# Side-chain changes in a minibinder designed against CopZ

A tyrosine on a β-strand, the only one in the binding site, offered both a ring to pack against and a hydroxyl for hydrogen bonding. It belonged to the target, copper resistance protein CopZ from Halomonas, which was paired with a helical minibinder of 94 residues.

Target sequence: MVSNLFTTSRRWIGGLAVALLTAGHAYAQDVQVTDARVSLLPGEQPGAGYFQLYNAGDEAVILVGAESDAFENVELHVSSDQDGMAHMHAVEQVEIAPGERFAFAPKGHHLMLIGRQAALEAGDEVDVRLEFSDEQRLSVTFDVVSPAAL

Starting binder sequence: DEEERRRKFRALFFWLIQLLDFREEAEGGAALKELEKELERFIKKAKEFLEELEEEEDEEDKKMKKGIKKNLKTAKRVLEEVKREIEEEKRRRQ

The predicted pose of the binder on its target:
Amino acid sequence: MVSNLFTTSRRWIGGLAVALLTAGHAYAQDVQVTDARVSLLPGEQPGAGYFQLYNAGDEAVILVGAESDAFENVELHVSSDQDGMAHMHAVEQVEIAPGERFAFAPKGHHLMLIGRQAALEAGDEVDVRLEFSDEQRLSVTFDVVSPAAL
Amino acid sequence: DEEERRRKFRALFFWLIQLLDFREEAEGGAALKELEKELERFIKKAKEFLEELEEEEDEEDKKMKKGIKKNLKTAKRVLEEVKREIEEEKRRRQ
């Protein structure tokens, strides 16, 4: 006779394994990324990458770069409030403290995506690998969008 | 100093993308007023850069001039739309 202990243990372990697998995707550095999008104008102009990053871990994480096969180069940038535009400047890194939610958003930090390697339209997806100071990488799918006021 | 001009053009164009993206999120009078100010500053800086390019004759600079003129047209149109929205907001609050 099959014991109920095997059945009960297997169901509990299966449910835990599913939960751990979901957390496992999020916890390579305990970093969660949401709202990832690339805003593109028609033509060959740079794109703007935005996302929200949550550090669910107990140690700081340091974002040092990004790469995508869809672009020749991806840079971390921040907009200056003083001129807002006279010079956006590249930053070498962004530190996200434990428990911090950090936004890459219009008028703030953003990705500058340079040199499209293929035609991209609103509704497409692009993969971007976020690079951290400990040499780990996090692949994130970004939705391609157009600015509403085109 | 062609590389510096290319960097400036890229930054200027990227700045317009962010203003247009911010417009989609801007709600309420304070956000619209901030956007109006930023669009006016963009237009001023774009015109200044266009004047810097007037003496340049190479092909890259001609492409940049065309791009800046398109950006100015877009920014001016959006600025007028934002100004109308600000006036509509004032009327609704009264």
């Amino acid at each position: 006779m099959v014991s109920n202990l095997f059945t009960t243990s297997r169901r509990w372990i299966g449910g835990l394994a599913v939960a751990l697998l979901t957390a496992g995707h999020a916890y390579a550095q305990d970093v969660q990324v949401t709202d990832a999008r690339v805003s593109l104008l028609p033509g060959e102009q740079p794109g703007a990458g935005y996302f929200q990053l949550y550090n669910a871990g107990d140690e700081a994480v340091i974002l040092v770069g990004a790469e995508s096969d869809a672009f020749e180069n991806v840079e971390l940038h921040v907009s200056s409030d003083q001129d807002g535009m006279a010079h956006m400047h590249a930053v070498e890194q962004v530190e996200i403290a434990p428990g911090e939610r950090f936004a890459f958003a219009p008028k703030g930090h953003h990705l500058m995506l340079i040199g499209r390697q293929a035609a991209l339209e609103a509704g497409d997806e692009v993969d971007v690998r976020l690079e951290f100071s400990d040499e780990q990488r996090l692949s994130v799918t970004f939705d391609v969008v157009s600015p509403a006021a085109l | 100093d062609e590389e510096e001009r290319r960097r400036k053009f890229r930054a200027l164009f990227f700045w317009l993308i962010q203003l247009l993206d911010f417009r989609e999120e801007a709600e309420g009078g304070a956000a619209l007023k901030e956007l109006e100010k930023e669009l006016e500053r963009f237009i001023k800086k774009a015109k200044e850069f266009l004047e810097e390019l007037e003496e340049e004759e190479d092909e890259e600079d001609k492409k940049m001039k065309k791009g800046i003129k398109k950006n100015l047209k877009t920014a001016k149109r959006v600025l007028e739309e934002v100004k109308r929205e600000i006036e509509e907001e004032k009327r609704r609050r009264q």

All structures and effects on binding were computed predictions, not measurements. Each variant was made from the running best, initially the starting binder.

## 1. D21→M

Following D21→M, the binder was predicted to bind more weakly, and the change was dropped. On helix 1, D21 had hydrogen-bonded to target S39 and Y50 and rested against P106. Methionine lacks the carboxylate that suits these two hydroxyls, a likely cause, although the variant could not be placed reliably on the target.

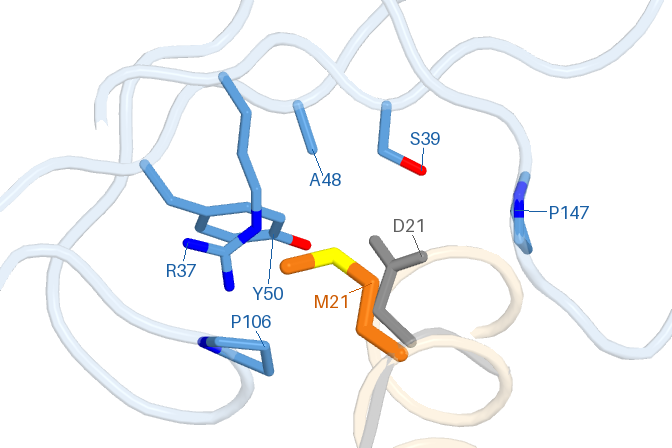
D21→M overlaid on the earlier pose, with the old side chain gray, the new one orange, and target residues including S39, Y50 and P106 blue. Only one of the repeated predictions is pictured each time, with dashes for its possible hydrogen bonds; the text counts only contacts that most of the models share.

## 2. I17→F and D21→S

Against the running best, this variant lost on predicted affinity and was discarded. Binder I17, also on helix 1, had lain against target L41. No trustworthy pose emerged. Serine may have been too short to reach both hydroxyls, or phenylalanine too bulky for its position.

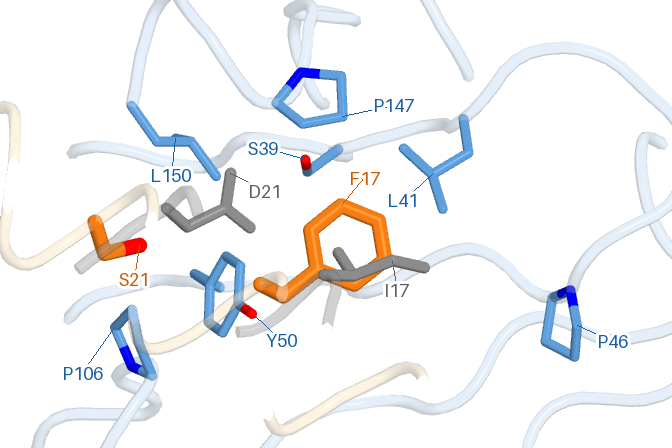
I17→F and D21→S with target S39, L41 and Y50.

## 3. F14→V

With F14→V, computed affinity increased, and the variant became the running best. Valine on helix 1 kept the ring's contacts with target M88, H110 and M112, and exchanged A48 for P46. Binder I17 also reached target S39 and G47, while binder F13 left target L41. The smaller side chain may have let the helix settle more comfortably.

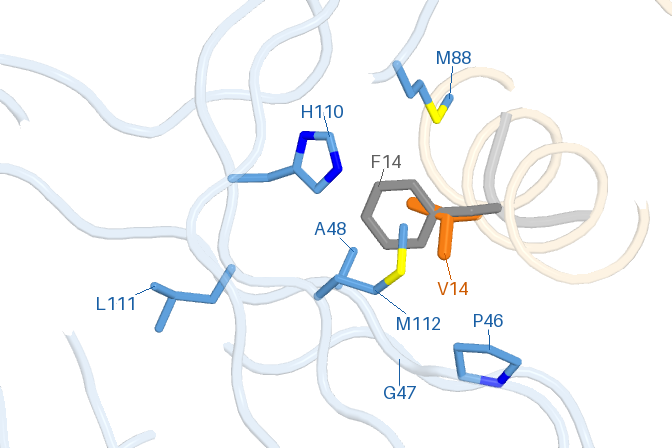
F14→V among target P46, A48, M88, H110 and M112.

## 4. Q18→I

The Q18→I variant's modelled affinity rose far above the running best, and the change was carried forward. This helix 1 glutamine had hydrogen-bonded to target S79, H110 and the P106 backbone. Isoleucine instead packed against M88, P106 and H110, and binder F13 regained target L41. Burying a polar amide costs its bonds to water, so a nonpolar side chain probably suited this patch better.

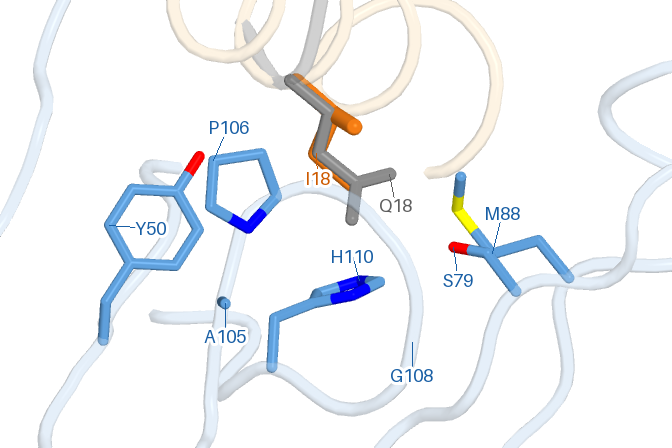
Q18→I with target S79, M88, P106 and H110.

## 5. A11→L and N71→T

Predicted binding after A11→L and N71→T remained comparable, and neither was kept. On helix 1, alanine had grazed target M88 and M112, whereas leucine lay against M85 and M88. On helix 3, position 71 lost a faint contact with target L41. The added nonpolar contact brought no evident net benefit.

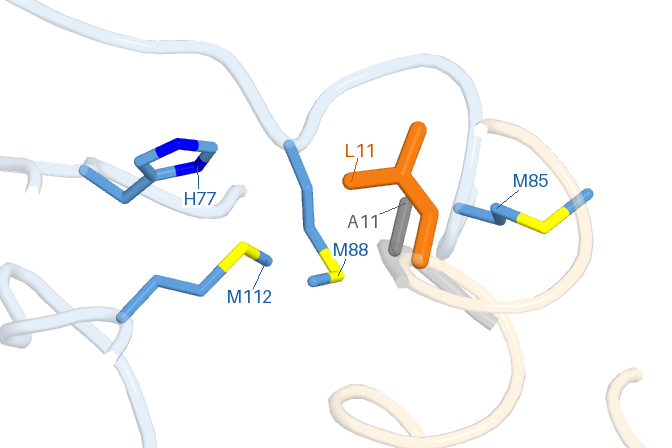
A11→L beside target M85, M88 and M112.

## 6. E34→P

Following E34→P, the binder was expected to bind about as strongly as before, so the running best stood. Proline removed a salt bridge from helix 2 to target K107. That pairing apparently contributed little, as is common where water competes for the charges.

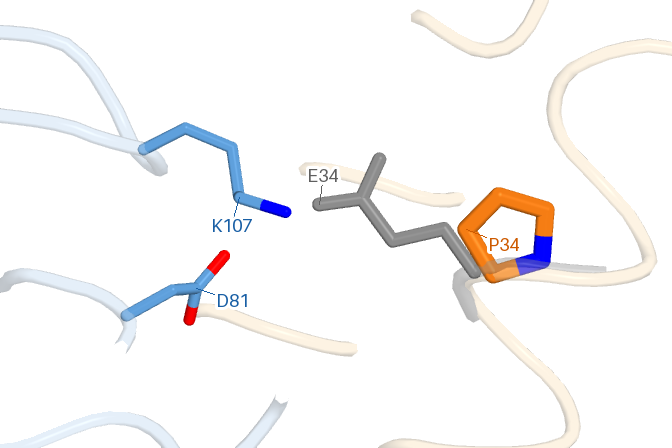
E34→P with target D81 and K107.

## 7. R41→G and L53→I

Against the running best, this variant won on predicted affinity, and both changes were retained. Binder R41 on helix 2 had only brushed target D81, Q82 and D83, and glycine made no lasting contact. Loop position 53 had none before or after. The contacts did not explain the gain, and neither change could be credited alone.

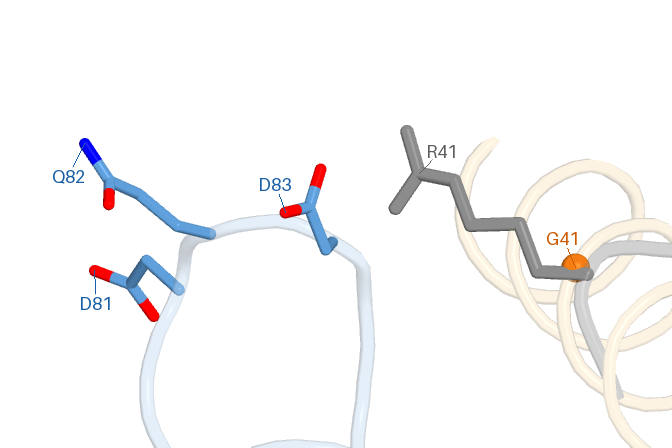
R41→G with target D81, Q82 and D83.

## 8. K45→S

With K45→S, computed affinity roughly matched the running best, and the change was set aside. The helix 2 lysine had no stable partner on the target, and serine only skimmed target M85, suggesting a peripheral position.

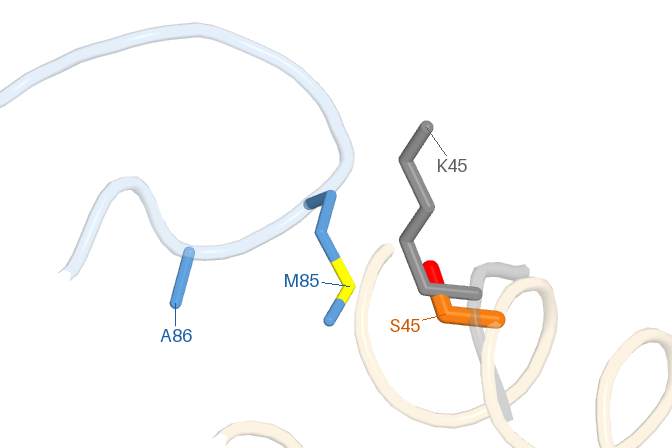
K45→S near target M85 and A86.

## 9. K8→R and E24→D

This variant's modelled affinity stayed about level with the running best, and neither helix 1 change was adopted. Position 8 engaged the target with neither side chain. Aspartate at 24 kept the contact with target A148 and added a hydrogen bond to its backbone, while binder L20 lost target A149, possibly an even trade.

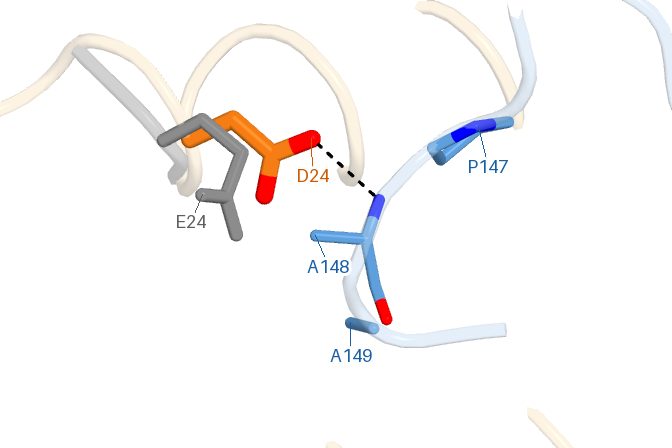
E24→D beside target P147, A148 and A149.

## 10. E34→Q

Predicted binding after E34→Q remained comparable, and glutamate stayed. The neutral amide replaced the salt bridge to target K107 with glancing contacts to D81 and K107. Like proline, it suggested that this charge was dispensable.

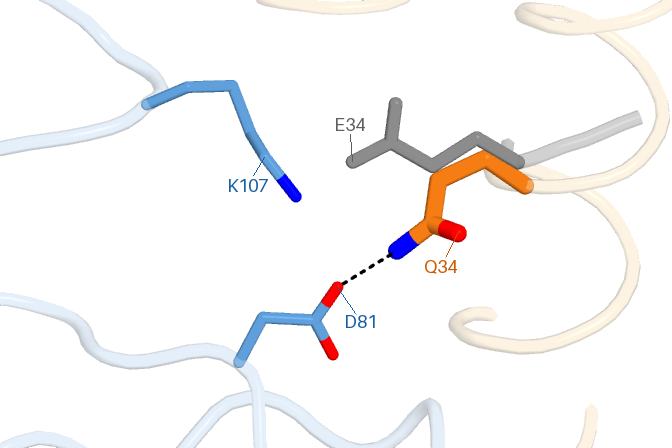
E34→Q with target D81 and K107.

## 11. V14→H and K63→R

Following V14→H and K63→R, the binder was predicted to bind more weakly, and both were dropped. Valine had rested on target P46 and M112. Histidine left P46, lay against H77, M88 and M112, and hydrogen-bonded to H110. On helix 3, position 63 lost a marginal contact with target Q45. A preference for a small nonpolar residue at 14 would fit both this result and F14→V, although histidine was not tested alone.

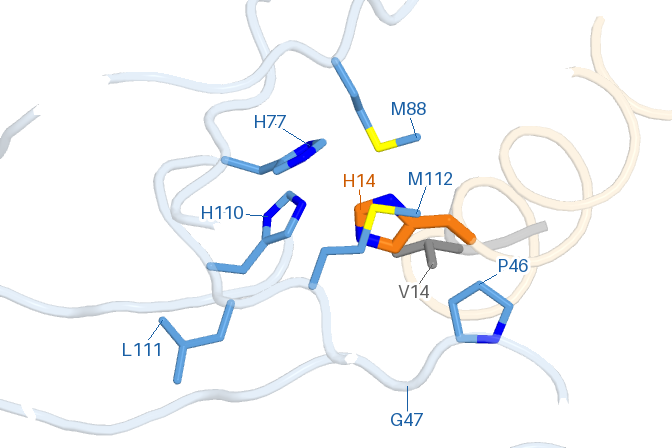
V14→H among target P46, H77, M88, H110 and M112.

## 12. R10→K

Against the running best, the R10→K variant lost on computed affinity and was not kept. Arginine on helix 1 had spanned target P46, M112 and I114, whereas lysine missed M112. Because the charge was unchanged, lost packing was the likelier cause.

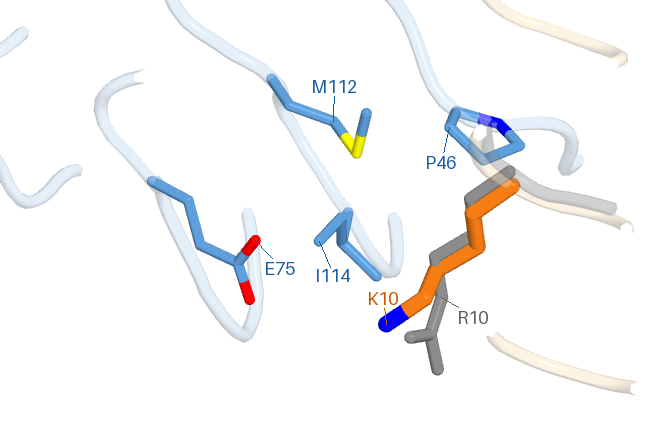
R10→K with target P46, M112 and I114.

## 13. E38→S and R77→D

With E38→S and R77→D, predicted affinity was similar to the running best, which stayed in place. On helix 2, serine replaced a salt bridge to target K107 with hydrogen bonds to D81 and K107. On helix 3, aspartate gave up arginine's hydrogen bond to the target A149 backbone. Neither original interaction appeared essential, though the new contacts may have compensated.

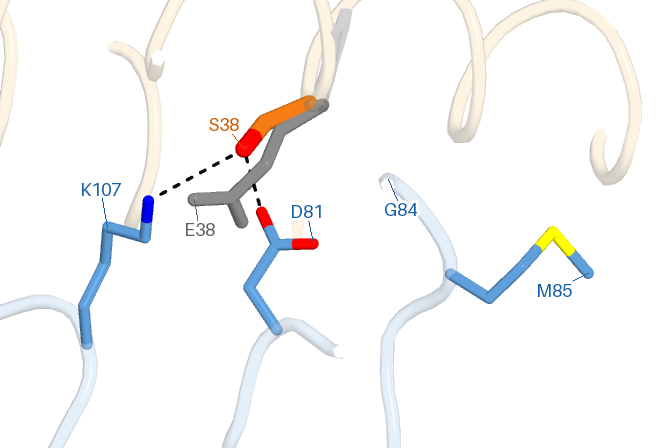
E38→S near target D81 and K107.

## 14. I17→Y and I18→Q

This variant's modelled affinity sank far below the running best, and it was discarded. Binder I17 had covered target S39 and L41, and binder I18 had covered target P106 and H110. The new pose was too uncertain to assign contacts. Reversing the favorable Q18→I change plausibly explained much of the loss, while the tyrosine's share remained unknown.

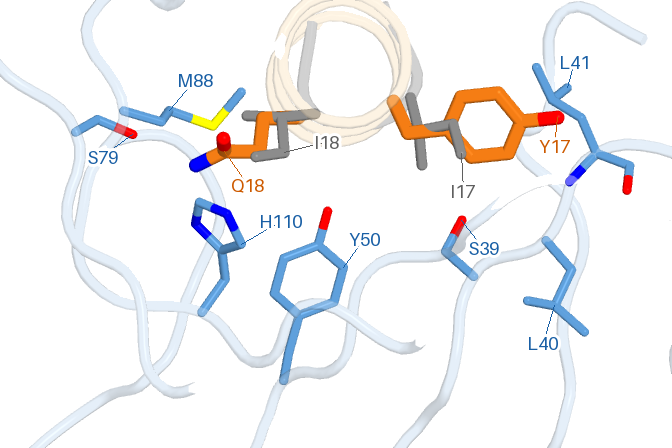
I17→Y and I18→Q overlaid on the earlier pose, with target S39, L41, Y50 and H110.

## 15. R10→I and W15→L

Predicted binding after R10→I and W15→L remained comparable, and neither was carried forward. Isoleucine preserved the packing against target P46, M112 and I114, supporting the inference that this coverage mattered more than charge. Further along helix 1, leucine gave up tryptophan's contacts with target G84 and M85 and only grazed M88. A new salt bridge from binder R7 to target E75 may have offset a loss.

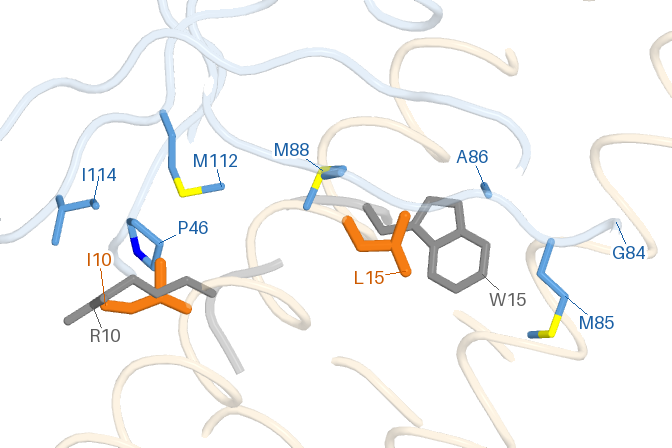
R10→I and W15→L with target P46, G84, M85, M88, M112 and I114.

## 16. E24→D

Following E24→D alone, the binder was expected to bind about as strongly as before, and the change was not adopted. Aspartate again gained a hydrogen bond to the target A148 backbone as binder L20 lost target A149. This suggested that K8→R had masked no benefit in variant 9.

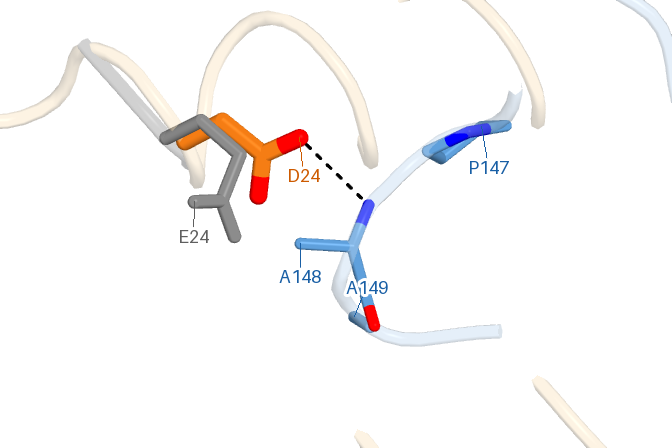
E24→D with target P147, A148 and A149.

## The best design and the target's preferences

The best design, variant 7, combined F14→V, Q18→I, R41→G and L53→I, and was predicted to bind far more strongly than the starting binder.

Final binder sequence: DEEERRRKFRALFVWLIILLDFREEAEGGAALKELEKELEGFIKKAKEFLEEIEEEEDEEDKKMKKGIKKNLKTAKRVLEEVKREIEEEKRRRQ

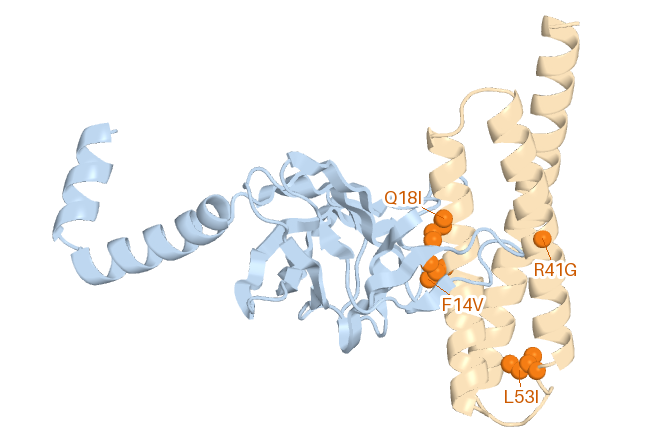
The final complex, with the target pale blue, the binder pale orange and side chains that differ from the start as orange spheres.

The predictions favored an interface carried by binder helix 1. They preferred compact nonpolar side chains at its center: valine at 14 against target P46 and M112 and, above all, isoleucine at 18 against target P106 and H110. They also favored aspartate at 21, bonded to target S39 and Y50, and a side chain at 10 that reached target M112 as well as P46 and I114, as arginine and isoleucine did. Isoleucine remained the safest choice at 17, although its aromatic replacements were never tested alone.

Polar contacts from binder positions 34, 38 and 77 appeared replaceable, and the joint benefit of the changes at 41 and 53 remained unexplained. The predictions argued against lysine at 10, glutamine at 18, removal of the carboxylate at 21, and bulky rings at 14 and possibly 17.